The target is a winged helix-turn-helix domain-containing protein from Micrococcales.

Target sequence: MAEVQTNPVAWETLLDLAAFDGPRHVRLELAVRDAVATGRLPAGAALPPSRLLAASLGVSRWVVTEVYGRLAAEGILDARTGSGTRVAARVGVAAARPEPQPVAP

Starting nanobody, numbered sequentially along the chain: QVQLQESGGGLVQPGGSLRLSCAASGSVSSIIASGWYRQPPGKQREWVATIFSGGRAFYADSVKGRFAISRDNAKNTVYLQMNDLKPEDTAVYYCNAVIRGAVSWGQGTQVTVSS

All structures here were computed, and every gain or loss in binding is a model's prediction about the interface, not a measurement.

## Design 1: S29H

S29H left predicted binding about the same. Neither serine nor histidine at this CDR1 position made steady contact with the target, and the starting design remained the running best.

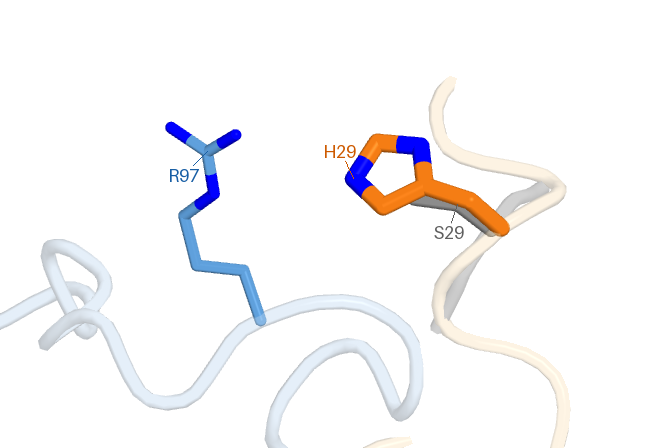
S29H near target Arg97, with the old side chain gray, the new one orange and target residues blue. Each close-up shows one of several predicted models, with close polar atoms joined by dashes; some don't hold up in repeat predictions, and the text doesn't count them.

## Design 2: S29G, T50G, R56Y

Together, S29G, T50G and R56Y were strongly disfavored by the calculation. In CDR2, Thr50 had rested against target Val26, and Arg56 had formed salt bridges with target Glu29 and Glu74. The variant had no reliable pose, and no single change could be blamed.

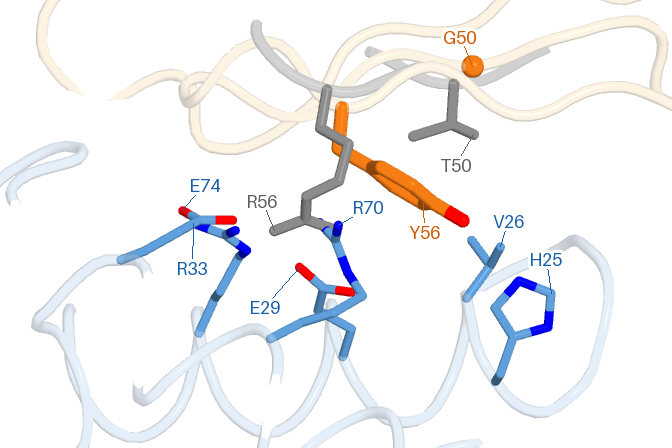
R56Y and T50G, with target Val26, Glu29, Arg33, Arg70 and Glu74.

## Design 3: A33I

With A33I, computed binding went down sharply. Ala33 of CDR1 had only grazed target Leu30. Isoleucine might seem a good partner for leucine, but the model could not place this variant with confidence, suggesting too little room for a branched side chain.

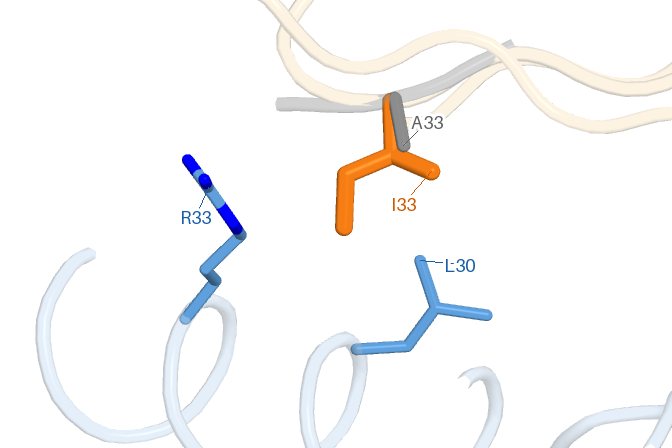
A33I overlaid on the earlier pose, beside target Leu30 and Arg33.

## Design 4: A33L

A33L also made predicted binding much weaker and left the pose uncertain. Leucine branches farther from the backbone than isoleucine, so the shared problem near target Leu30 was probably bulk.

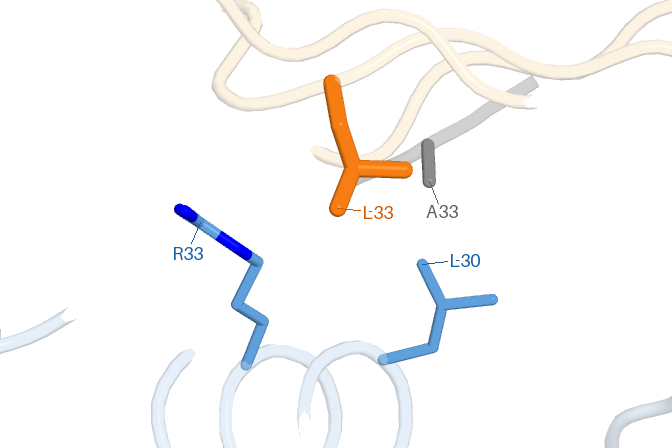
A33L beside target Leu30 and Arg33.

## Design 5: V98I

The predicted effect of V98I was negative. Val98 of CDR3 had nestled against target Phe20 and Leu30. Isoleucine kept the hydrophobic character and added just one carbon, yet gave no dependable pose, hinting at a snug fit around valine.

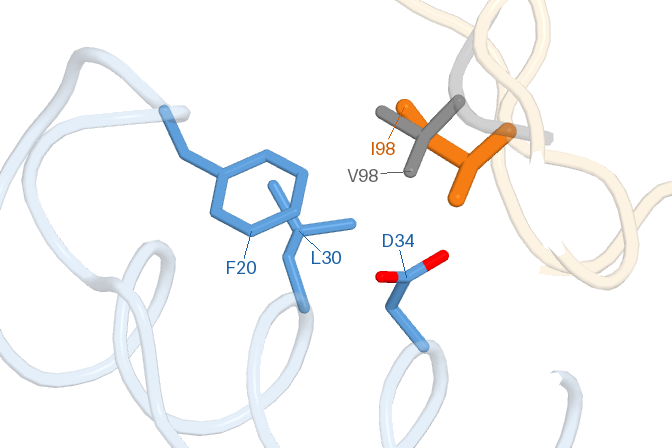
V98I with target Phe20, Leu30 and Asp34.

## Design 6: S29D, T50S, F58W

Combining S29D, T50S and F58W barely moved computed binding. In CDR2, Trp58 kept phenylalanine's contacts with target His25, Val26 and Arg70, reached Glu66 and hydrogen-bonded to Glu29. The binder's Ser50, however, only brushed target Val26, and its Asp29 made no steady contact. Gains and losses may have cancelled, and the starting design stayed the running best.

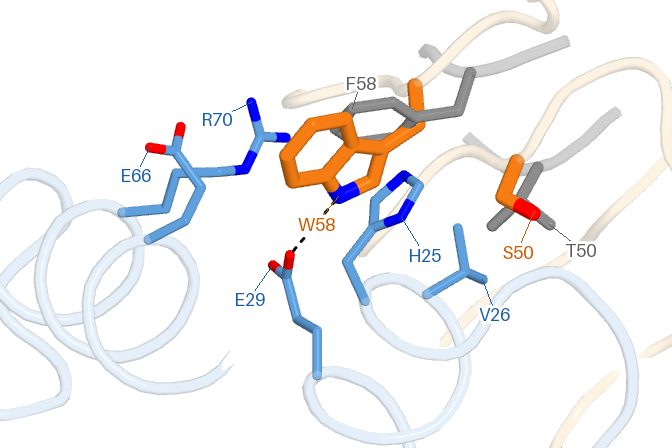
F58W and T50S, with target His25, Val26, Glu29, Glu66 and Arg70.

## Design 7: G101D

G101D was heavily disfavored by the calculation. The backbone of Gly101 in CDR3 had hydrogen-bonded to target Asp34. No trustworthy pose emerged, but aspartate would plausibly crowd that close approach and bring two negative charges together.

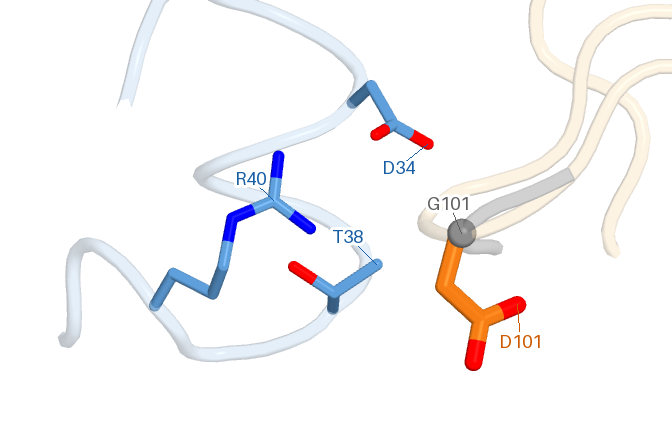
G101D overlaid on the earlier pose, with target Asp34, Thr38 and Arg40.

## Design 8: I99M

Predicted binding was weaker with I99M. Ile99 of CDR3 had made only glancing contact with target Asp34, and the variant could not be placed reliably, so the contacts did not explain the loss.

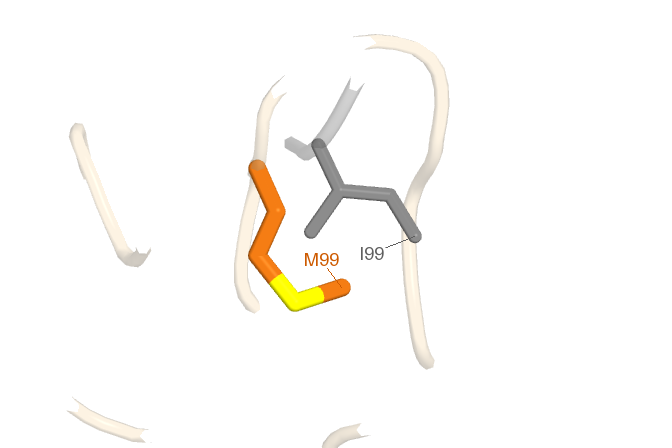
I99M, with no target residue close enough to be drawn.

## Design 9: F52K, F58L, V98H

F52K, F58L and V98H together had a large negative predicted effect, with no settled pose. Phe52 of CDR2 had lain against target Glu29, Leu30 and Arg33. This design replaced that ring and the binder's Phe58, and put a polar side chain where Val98 had met target Phe20 and Leu30. Any of these could have hurt.

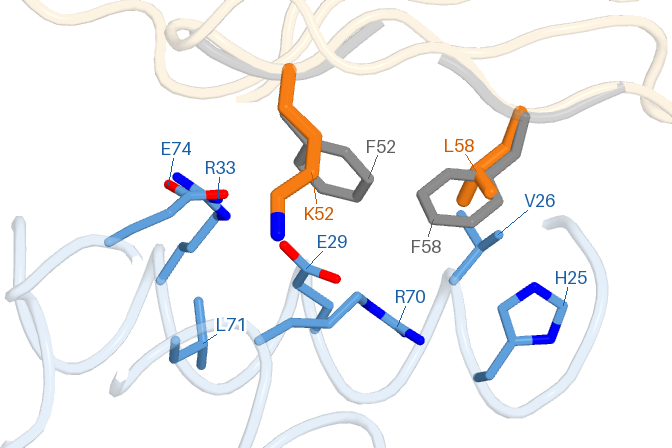
F52K and F58L overlaid on the earlier pose, with target His25, Val26, Glu29, Arg33 and Arg70.

## Design 10: R56G

R56G made computed binding go up, and this design became the running best. The binder's Arg56 had paired with target Glu29 and Glu74, but also sat close to the positive Arg33 and Arg70. Glycine made no steady contact, and the binder's Phe58 lost touch with target His25 and Val26. Relief from repulsion or crowding apparently outweighed these losses: a salt bridge must be judged along with its neighbors.

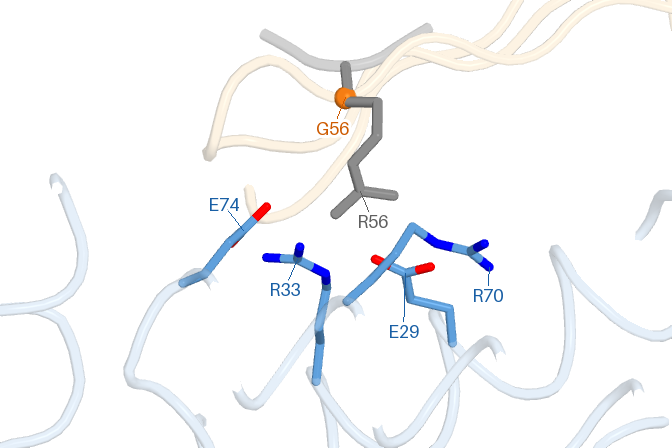
R56G with target Glu29, Arg33, Arg70 and Glu74.

## Design 11: F58D

Added to R56G, F58D was favored by the calculation and carried forward. The binder's Phe58 had leaned on target Arg70, whereas aspartate formed a salt bridge with it, though near the like-charged Glu29. The binder's Ser53 also gained a hydrogen bond to target Arg33, while its Val103 left target Phe20. Pairing with Arg70 likely contributed to the gain.

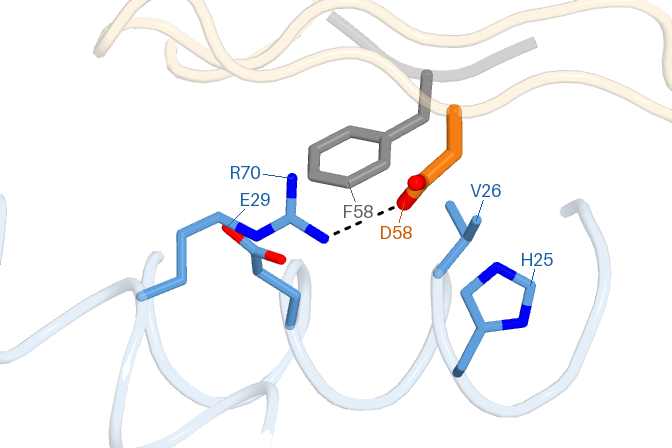
F58D with target His25, Val26, Glu29 and Arg70.

## Design 12: R100T

Predicted binding grew stronger with R100T, which joined the running best. Arg100 of CDR3 had touched target Ala37 and Thr38 and hydrogen-bonded to the Ala37 backbone. Threonine kept the packing without that bond. A compact, neutral side chain may suit this helix surface better, although the contacts alone did not account for the improvement.

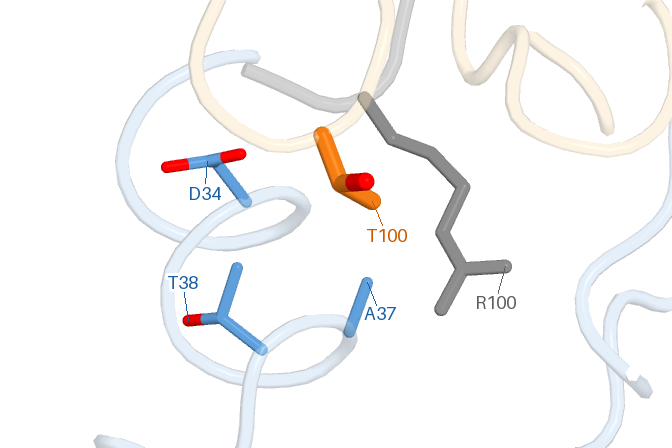
R100T with target Asp34, Ala37 and Thr38.

## Design 13: S29T, I31V, F52Y

The joint predicted effect of S29T, I31V and F52Y was positive, and all three were kept. Binder positions 29 and 31 made no steady contact before or after. Tyr52 retained phenylalanine's packing against target Glu29, Leu30 and Arg33 and also reached Arg70, while hydrogen bonds from the binder to target Glu74 and His25 disappeared. Tyrosine's polar tip could suit these charged surroundings, but no design tested it alone.

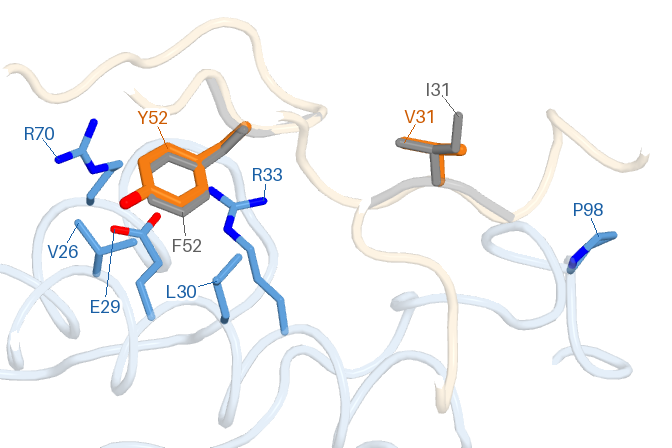
F52Y and I31V, with target Glu29, Leu30, Arg33 and Arg70.

## Design 14: I32S, S53G, A57S

Computed binding fell steeply with I32S, S53G and A57S. Ile32 of CDR1 had covered target Arg33 and Asp34, while serine reached only Arg33. In CDR2, Gly53 lost serine's hydrogen bond to target Arg33, and Ser57 lost alanine's faint contact with target Arg70. A looser hold around Arg33 was a plausible cause, though the changes were not separated.

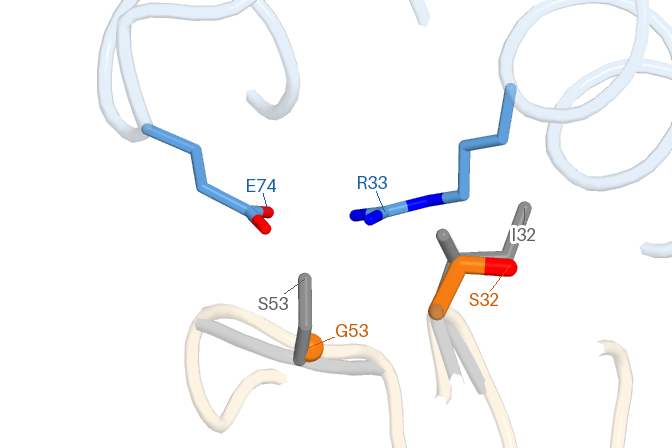
I32S and S53G with target Arg33 and Glu74, the old binder overlaid on the new pose.

## Design 15: Y52M, D58Q, V98D

Y52M, D58Q and V98D made predicted binding far weaker and left no credible pose. The binder gave up its Tyr52 ring and the charge that paired with target Arg70, and introduced a carboxylate where Val98 had met target Phe20 and Leu30. Each was a conceivable liability.

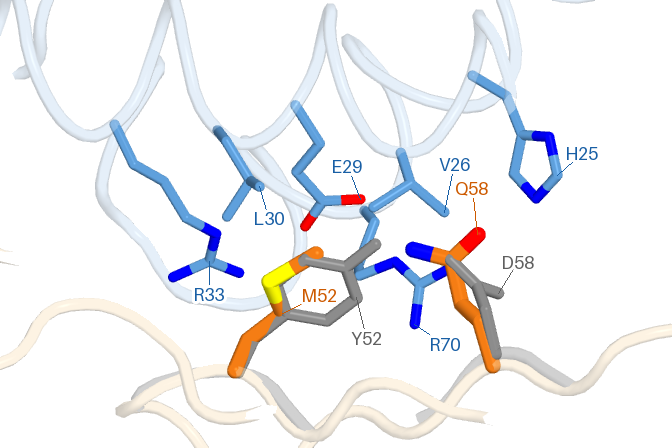
Y52M and D58Q overlaid on the earlier pose, with target Glu29, Leu30, Arg33 and Arg70.

## Design 16: T50D

The calculation strongly disfavored T50D. The binder's Thr50 had sat against target Val26, and the variant's pose was uncertain. Burying a charge beside valine is generally costly, which may explain the drop.

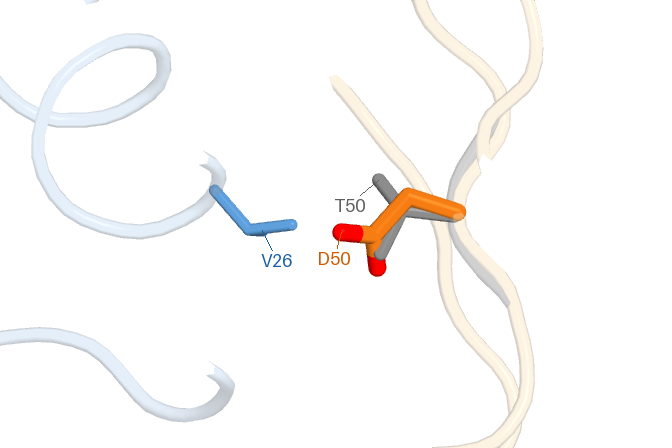
T50D overlaid on the earlier pose, beside target Val26.

## Design 17: A57W

With A57W, computed binding went down. The binder's Ala57 had only skimmed target Arg70. The pose shifted, and backbone hydrogen bonds formed from Trp57 to target Arg70 and from the binder's Gly54 to target Glu74. These evidently did not compensate, perhaps because the bulky ring disturbed the overall fit.

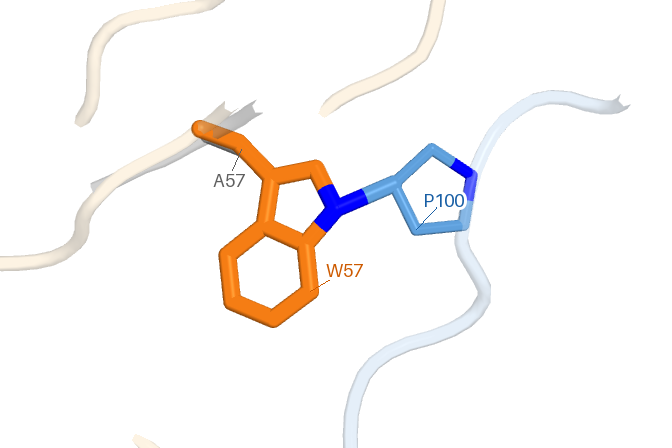
A57W with target Pro100, the old binder overlaid on the new pose.

## Design 18: G56T

G56T had essentially no predicted effect, so glycine was retained. The binder's Gly56 had lightly touched target Arg70, and threonine made no steady contact. Elsewhere, its Gly54 gained a backbone hydrogen bond to target Glu74 while its Tyr52 lost contact with Arg70. The earlier benefit of R56G therefore probably came from removing arginine, with no special need for glycine.

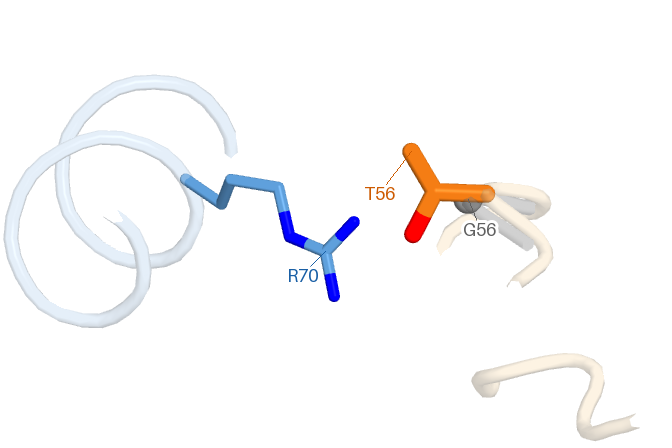
G56T beside target Arg70.

## The overall best and the target's preferences

Design 13 was the best overall, carrying S29T, I31V, F52Y, R56G, F58D and R100T. Its interface was modelled with confidence, and its predicted binding was much stronger than the starting design's.

Final sequence: QVQLQESGGGLVQPGGSLRLSCAASGSVTSVIASGWYRQPPGKQREWVATIYSGGGADYADSVKGRFAISRDNAKNTVYLQMNDLKPEDTAVYYCNAVITGAVSWGQGTQVTVSS

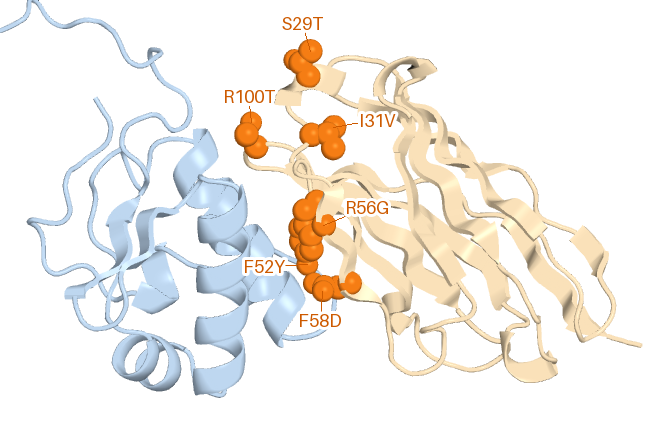
The final complex, with the target pale blue, the binder pale orange and side chains that differ from the start as orange spheres.

The predictions favor a close, largely nonpolar fit over target Phe20, Val26 and Leu30, supplied by the binder's Val98, Thr50 and an aromatic ring at position 52. The unchanged framework residues Tyr37 and Trp105 met target Asp21, and Trp47 covered the target from Gly22 to Val26. Farther along the target helix, the binder's Ile32 and Ser53 held Arg33, Gly101 offered its backbone to Asp34, and a compact Thr100 was preferred to arginine against Ala37 and Thr38.

Near target Arg70, the predictions favor aspartate at binder position 58 and a small neutral residue in place of arginine at 56. They argue against extra bulk at binder positions 33, 57 and 98, methionine at 99, and negative charge at 50 or 101.